# Side-chain swaps in a minibinder against a transmembrane anchor protein

The target is a transmembrane anchor protein from Pseudomonadota.

Target sequence: MQPQRSLENQAGNRPLKRGNSTAQVKSPAAGASPSAQTRWRDETRFTLAPGQGIEIKLRMNEGTKAAFAWAVQGKGAVNYDTHGDGGGRSISYQKGRGVPADEGELVAAFTGNHGWFWRNRGNTEVAVVLRTRGDYLELRRPL

Starting binder sequence: MRRRVIIEPVLVIRSNGEYKFAYEVIDYDTGRAVSPSGDPDAFYDFDDIQDARQFARRHRLELLQ

Backbone model:
Amino acid sequence: MQPQRSLENQAGNRPLKRGNSTAQVKSPAAGASPSAQTRWRDETRFTLAPGQGIEIKLRMNEGTKAAFAWAVQGKGAVNYDTHGDGGGRSISYQKGRGVPADEGELVAAFTGNHGWFWRNRGNTEVAVVLRTRGDYLELRRPL
Amino acid sequence: MRRRVIIEPVLVIRSNGEYKFAYEVIDYDTGRAVSPSGDPDAFYDFDDIQDARQFARRHRLELLQ
Repeated sequence: MQPQRSLENQAGNRPLKRGNSTAQVKSPAAGASPSAQTRWRDETRFTLAPGQGIEIKLRMNEGTKAAFAWAVQGKGAVNYDTHGDGGGRSISYQKGRGVPADEGELVAAFTGNHGWFWRNRGNTEVAVVLRTRGDYLELRRPL
Repeated sequence: MRRRVIIEPVLVIRSNGEYKFAYEVIDYDTGRAVSPSGDPDAFYDFDDIQDARQFARRHRLELLQ
């Protein structure tokens, strides 16, 4: 067995991410008609090992809106915080524990970064897909 | 007792599909980006890692790398 050594192994550590997940274009369900405006702008896929967390953020001007949907793939659940920060301000729009999916509309309470922090407090790896569209300037994710 | 931070690269994806790499200063304990209070213009990403380091120094953050 090979021991895994993190170069960042310190008290209170962020877990190492397992593999890189990058935004990928994913086809919608087969047979969907294009007459509905259901096009997501970004689709972001990632995995979380037990204990691991990740933050994905949208840069938004105050009062603008972004539609979102995220879901754990298969069985599983995460803790989450739909959150904003910037310019020395912060807000938590909504939190949940042990939630498999969420969807809605993010309305930026101030100009800044608005998005989600997820954490896997379970004992198995989970995969998550986040879909977003709307009035955001940038999507930011760790590499 | 200083806030412990790391500098992490981030992928920034714009509305036109263009992207760039930048750096953020991340609170090591929370995993969230640092936004010092009282700076209303702060969207603390940096194109140059040295600017991220200078930011950490200026705000007396303990940079772990």

All structures and changes in binding described here are computed predictions, and none has been checked by experiment.

(1) What does L11W, in the binder's first strand, do to the starting design? Prediction: a large loss. L11 makes a backbone-to-backbone hydrogen bond with target R141, whereas the tryptophan candidate cannot be placed reliably on the target. The ring may be too bulky to let the strands pair. The starting design remains the incumbent, the best so far.

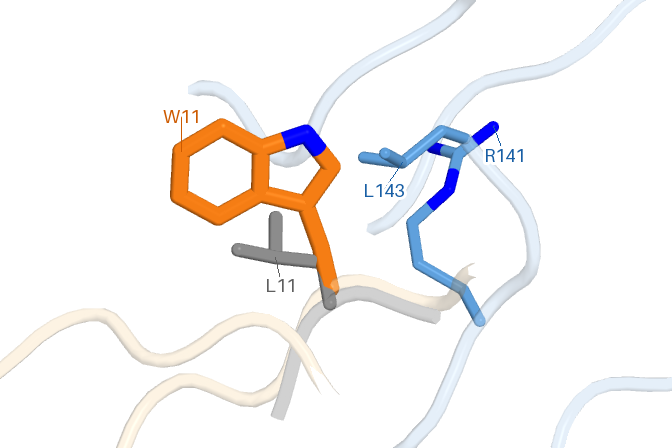
L11W, overlaid on the earlier design's pose, with the old side chain in gray, the new one in orange, and target R141 and L143 in blue. In every panel, a dashed line is a polar contact in that particular model; the text follows the consensus of the predictions, so the two can differ.

(2) How does F21L/D39R, in the second strand and a loop, compare? Prediction: essentially no change, so neither swap is kept. The binder shifts, but leucine rests against target L143 as phenylalanine does, suggesting that an aromatic ring is dispensable there. Binder residue 39 only grazes target glycines with either charge.

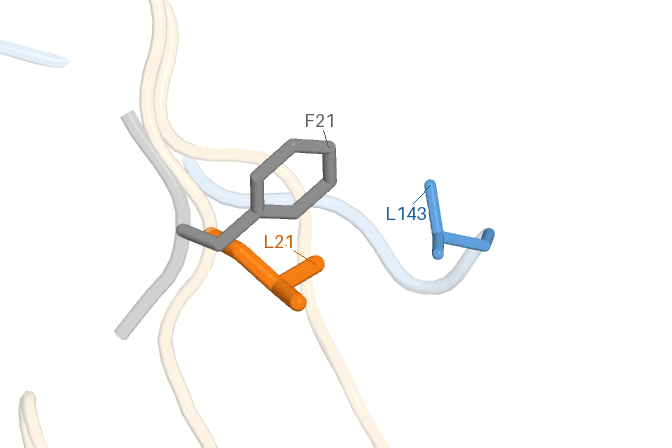
F21L with target L143.

(3) What follows from the loop swap A42R? Prediction: the candidate is about level with the incumbent, which stays. Although the binder repositions, neither alanine nor arginine makes lasting contact with the target, which may be why the added charge matters little.

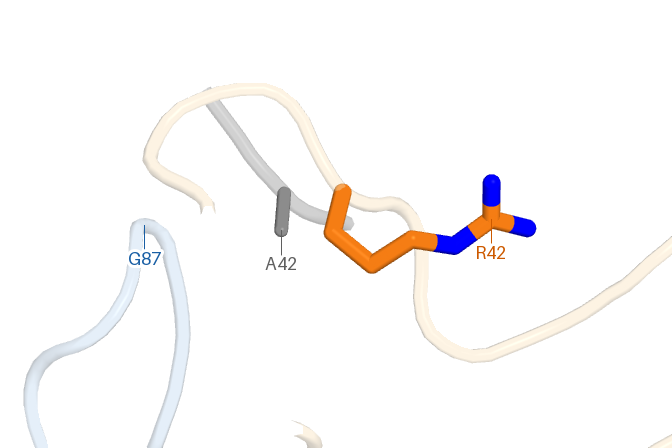
A42R with target G87.

(4) What happens when E24D shortens an acidic side chain in the second strand? Prediction: a gain, and the candidate becomes the incumbent. Glutamate forms a salt bridge with target K57, while aspartate, one carbon shorter, pairs with target R140. Binder E8 also gains contact with target P142. With the charge unchanged, the benefit plausibly comes from a reach that suits the new partner.

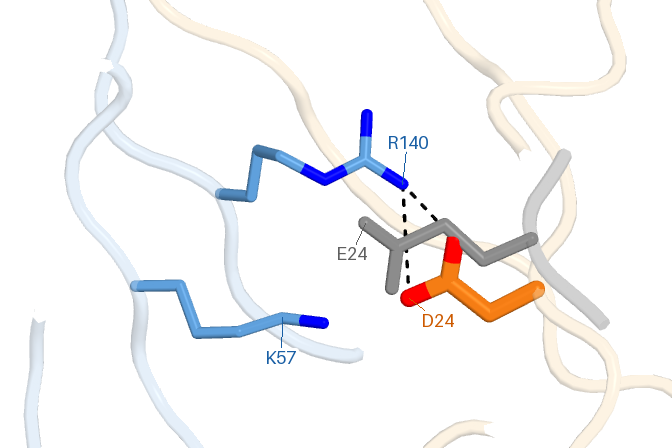
E24D with target K57 and R140.

(5) How does I13V, in the first strand, fare? Prediction: it is expected to be a weaker binder, and I13 stays. Both residues make the same backbone hydrogen bond with target L139, so that contact does not explain the result. Valine's smaller nonpolar surface is one possible cause.

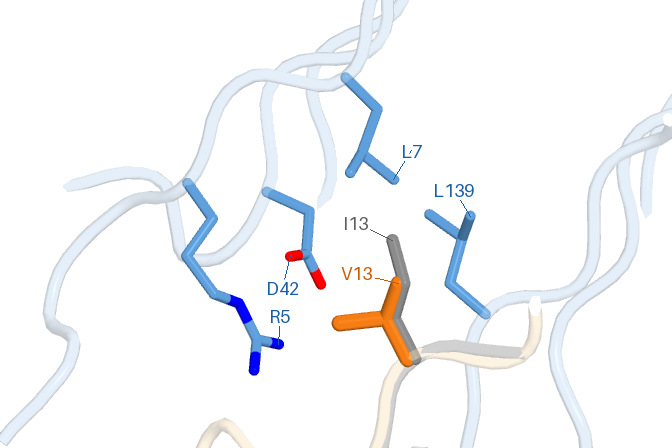
I13V with target R5, L7, D42 and L139.

(6) What does adding a methyl group to a loop with G31A do? Prediction: the candidate comes out ahead and is carried forward. Glycine only brushes target E55 and F117. Alanine sits against target G53, and its backbone hydrogen-bonds to target R18, although binder F43 loses contact with target R59. The methyl may fill a small space while making the loop less flexible.

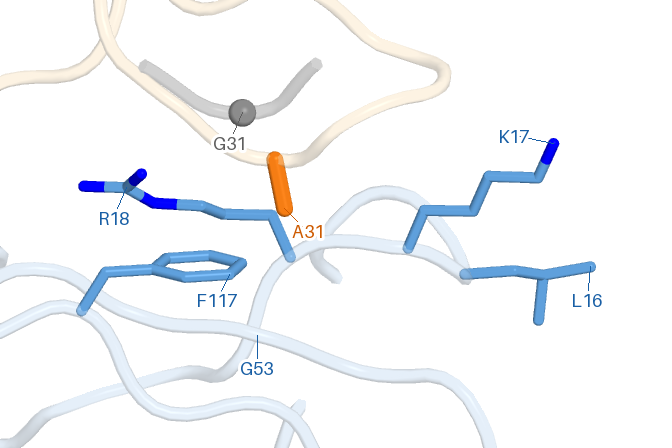
G31A with target L16, K17, R18, G53 and F117.

(7) What is the effect of Y28R, in the same loop? Prediction: no appreciable difference, and the incumbent stands. Tyrosine lies against target P15, whereas arginine finds no steady partner, and binder R32 loses its packing against target D81. These particular contacts seem to add little.

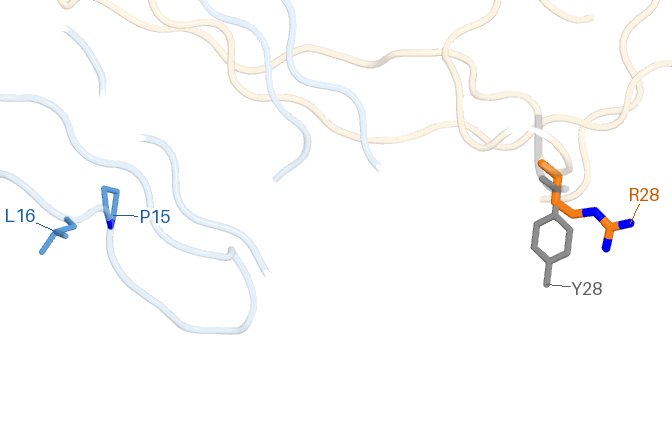
Y28R with target P15 and L16.

(8) How does I26Y, in the second strand, affect the complex? Prediction: it is predicted to destabilize the complex greatly and is dropped. Isoleucine packs against target R18, while tyrosine merely skims target E55 and P142. The binder shifts, its E8 leaves target P142, and its R32 loses a salt bridge with target E55. The larger ring probably fits poorly enough to disturb other parts of the interface.

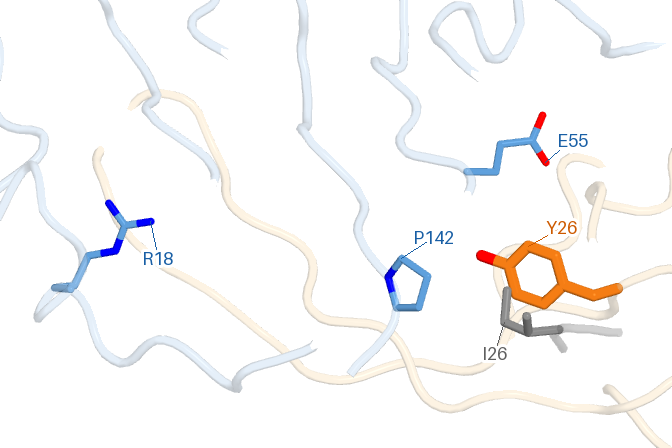
I26Y with target R18, E55 and P142.

(9) What comes of removing a loop hydroxyl with S15A? Prediction: binding is expected to be much the same, so S15 stays. Either residue hydrogen-bonds to target L137 through the two backbones, an interaction that needs no hydroxyl.

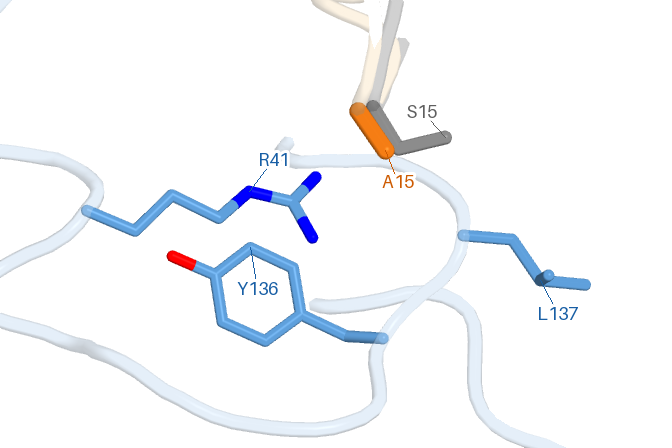
S15A with target R41, Y136 and L137.

(10) Where does I26L, which moves a side-chain branch in the second strand, leave the design? Prediction: far behind the incumbent, which keeps I26. Packing against target R18 disappears with no steady replacement, the binder moves, and its A31 loses contact with target G53. Since both tyrosine and the equally sized leucine do badly, this position appears to depend on isoleucine's shape, branched next to the backbone and well suited to a strand.

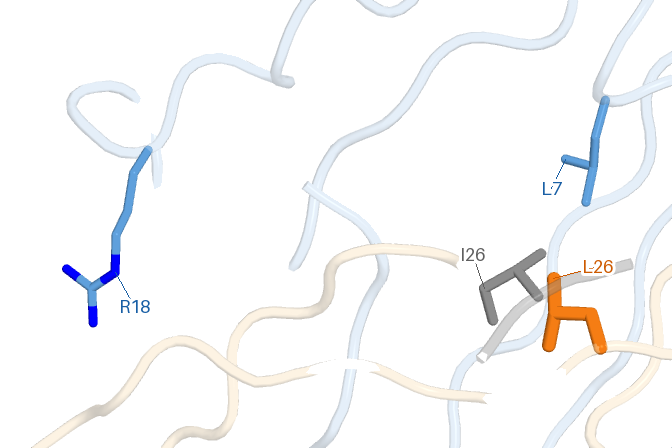
I26L with target L7 and R18.

(11) What happens when E8S removes a charge from the first strand? Prediction: little or no change, and the swap is not kept. Glutamate forms salt bridges with target R14 and R18 and packs against target R18 and P142. Serine keeps none of these, and the binder shifts. The contacts do not explain this tolerance, though salt bridges often barely repay the cost of taking charges out of water.

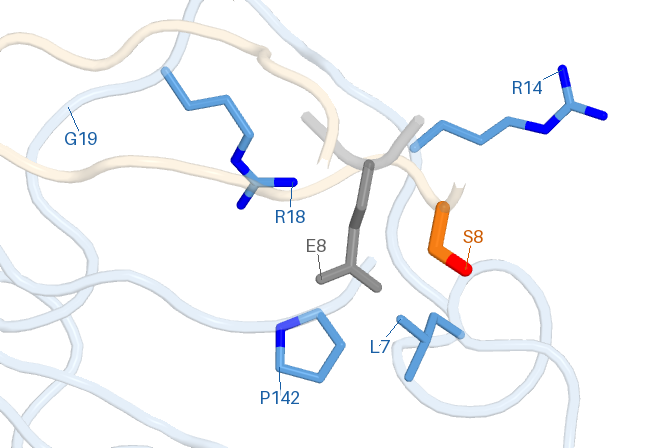
E8S with target L7, R14, R18, G19 and P142.

(12) How does the smaller, more polar side chain of L11T fare in the first strand? Prediction: a loss, so leucine stays. The backbone hydrogen bond with target R141 survives, but binder F43 no longer rests on target G86. Taken with L11W, this suggests that the position prefers a medium-sized nonpolar side chain.

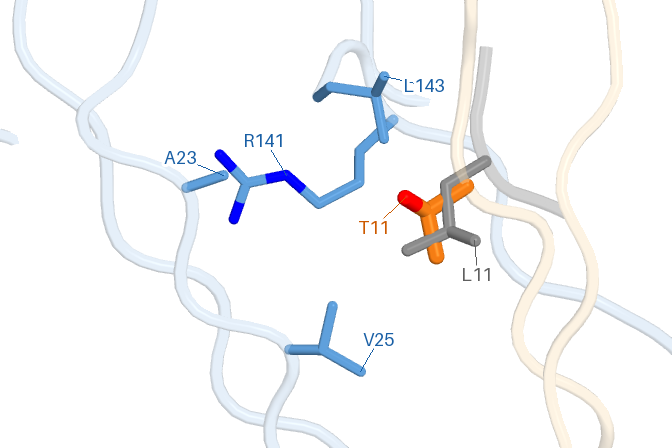
L11T with target A23, V25, R141 and L143.

(13) What do the loop swaps S35E/D45Y do together? Prediction: they are predicted to improve binding, and both enter the incumbent. Binder D45 forms salt bridges with target R59 and R140. Tyrosine instead lies against target E138 and R140 and hydrogen-bonds to that E138, pairing a broad ring with a polar tip. Binder S35 has no steady contact, while E35 touches target D85, bringing like charges close. Elsewhere, binder V10 gains packing with target R140 and binder Y44 with target R59 and G112, while binder S15 loses its bond to target L137. The added packing may outweigh these costs, but neither swap is tested alone, so neither can take the credit.

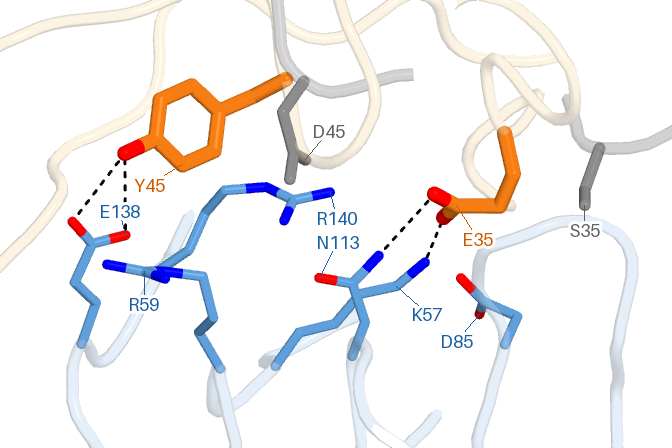
S35E/D45Y with target K57, R59, D85, N113, E138 and R140.

(14) What does the loop swap R32H change? Prediction: it is predicted to impair binding, and R32 is retained. Arginine packs against target E55, D81 and F117 and forms salt bridges with both acids. Histidine keeps only the contact with target F117, although binder S15 regains its bond to target L137. Shorter and mostly uncharged, histidine is probably a poor match for the acidic pair.

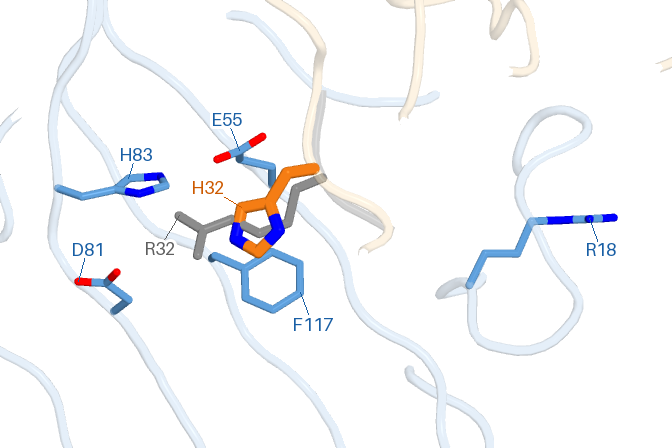
R32H with target R18, E55, D81, H83 and F117.

(15) How does L11I, in the first strand, compare? Prediction: roughly a tie, leaving the incumbent in place. Isoleucine preserves the backbone bond with target R141 and adds packing against target R141 and L143. The binder shifts, and its Y44 reaches target G86. The result fits a preference for medium-sized nonpolar residues here, and shows that extra contacts need not bring a predicted gain.

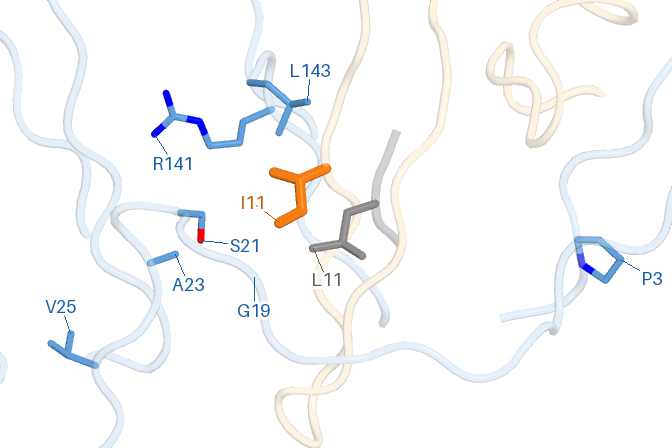
L11I with target residues including A23, V25, R141 and L143.

(16) What is the result of the loop swaps R32K/E35N? Prediction: the candidate comes out behind, and neither swap is kept. Lysine packs against target E55, H83 and F117 and retains the salt bridge with target D81, but loses the one with target E55. Asparagine still touches target D85, now without charge repulsion, and hydrogen-bonds to the backbone of target R89. Binder Y44 loses contact with target G112. The missing salt bridge is a plausible cause, consistent with R32H, but the two swaps cannot be separated.

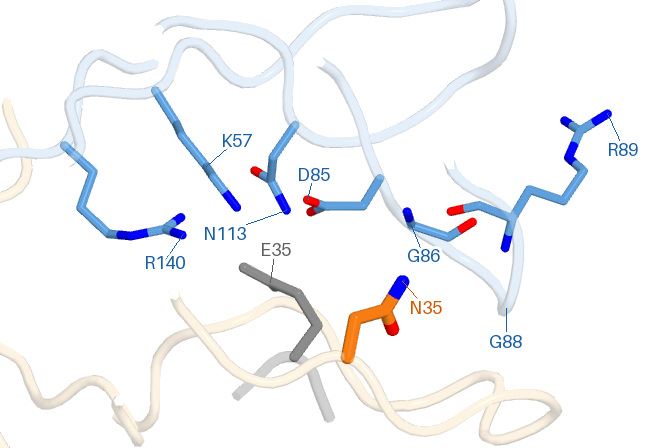
E35N with target residues including D85, G86, G88 and R89.

The best design overall is candidate 13, which carries E24D/G31A/S35E/D45Y. It is expected to be a much stronger binder than the starting design, and its interface is modelled with confidence.

Final binder sequence: MRRRVIIEPVLVIRSNGEYKFAYDVIDYDTARAVEPSGDPDAFYYFDDIQDARQFARRHRLELLQ

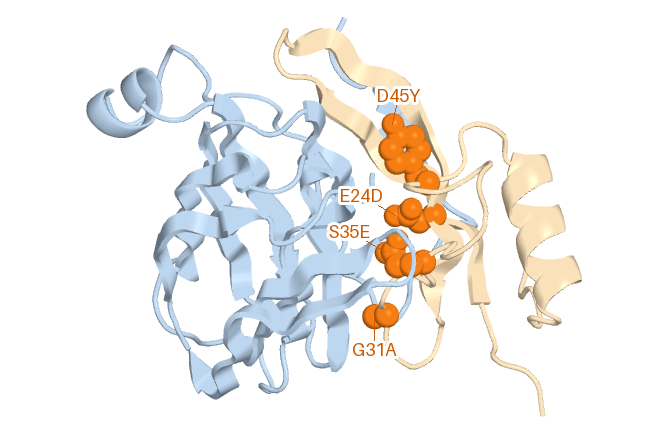
The whole final complex, with the target in pale blue, the binder in pale orange and the side chains of E24D/G31A/S35E/D45Y as orange spheres.

What does this target want from a binder? The predictions favor a first strand whose backbone, at binder P9, L11 and I13, pairs with target L143, R141 and L139. Side chains still matter along this strand: leucine or isoleucine suits position 11, and isoleucine is preferred to valine at 13. In the second strand, they favor aspartate at 24 facing target R140 and isoleucine at 26 against target R18.

In the binder's loops, the predictions favor alanine at 31 beside target G53 and arginine at 32 spanning target E55 and D81. They also favor tyrosine at 45, against target E138 and R140, in combination with glutamate at 35.

Binder positions 8, 15, 21, 28, 39 and 42 tolerate the swaps tried, without predicted benefit. The predictions argue against threonine at 11 and histidine at 32, and most strongly against tryptophan at 11 and tyrosine or leucine at 26.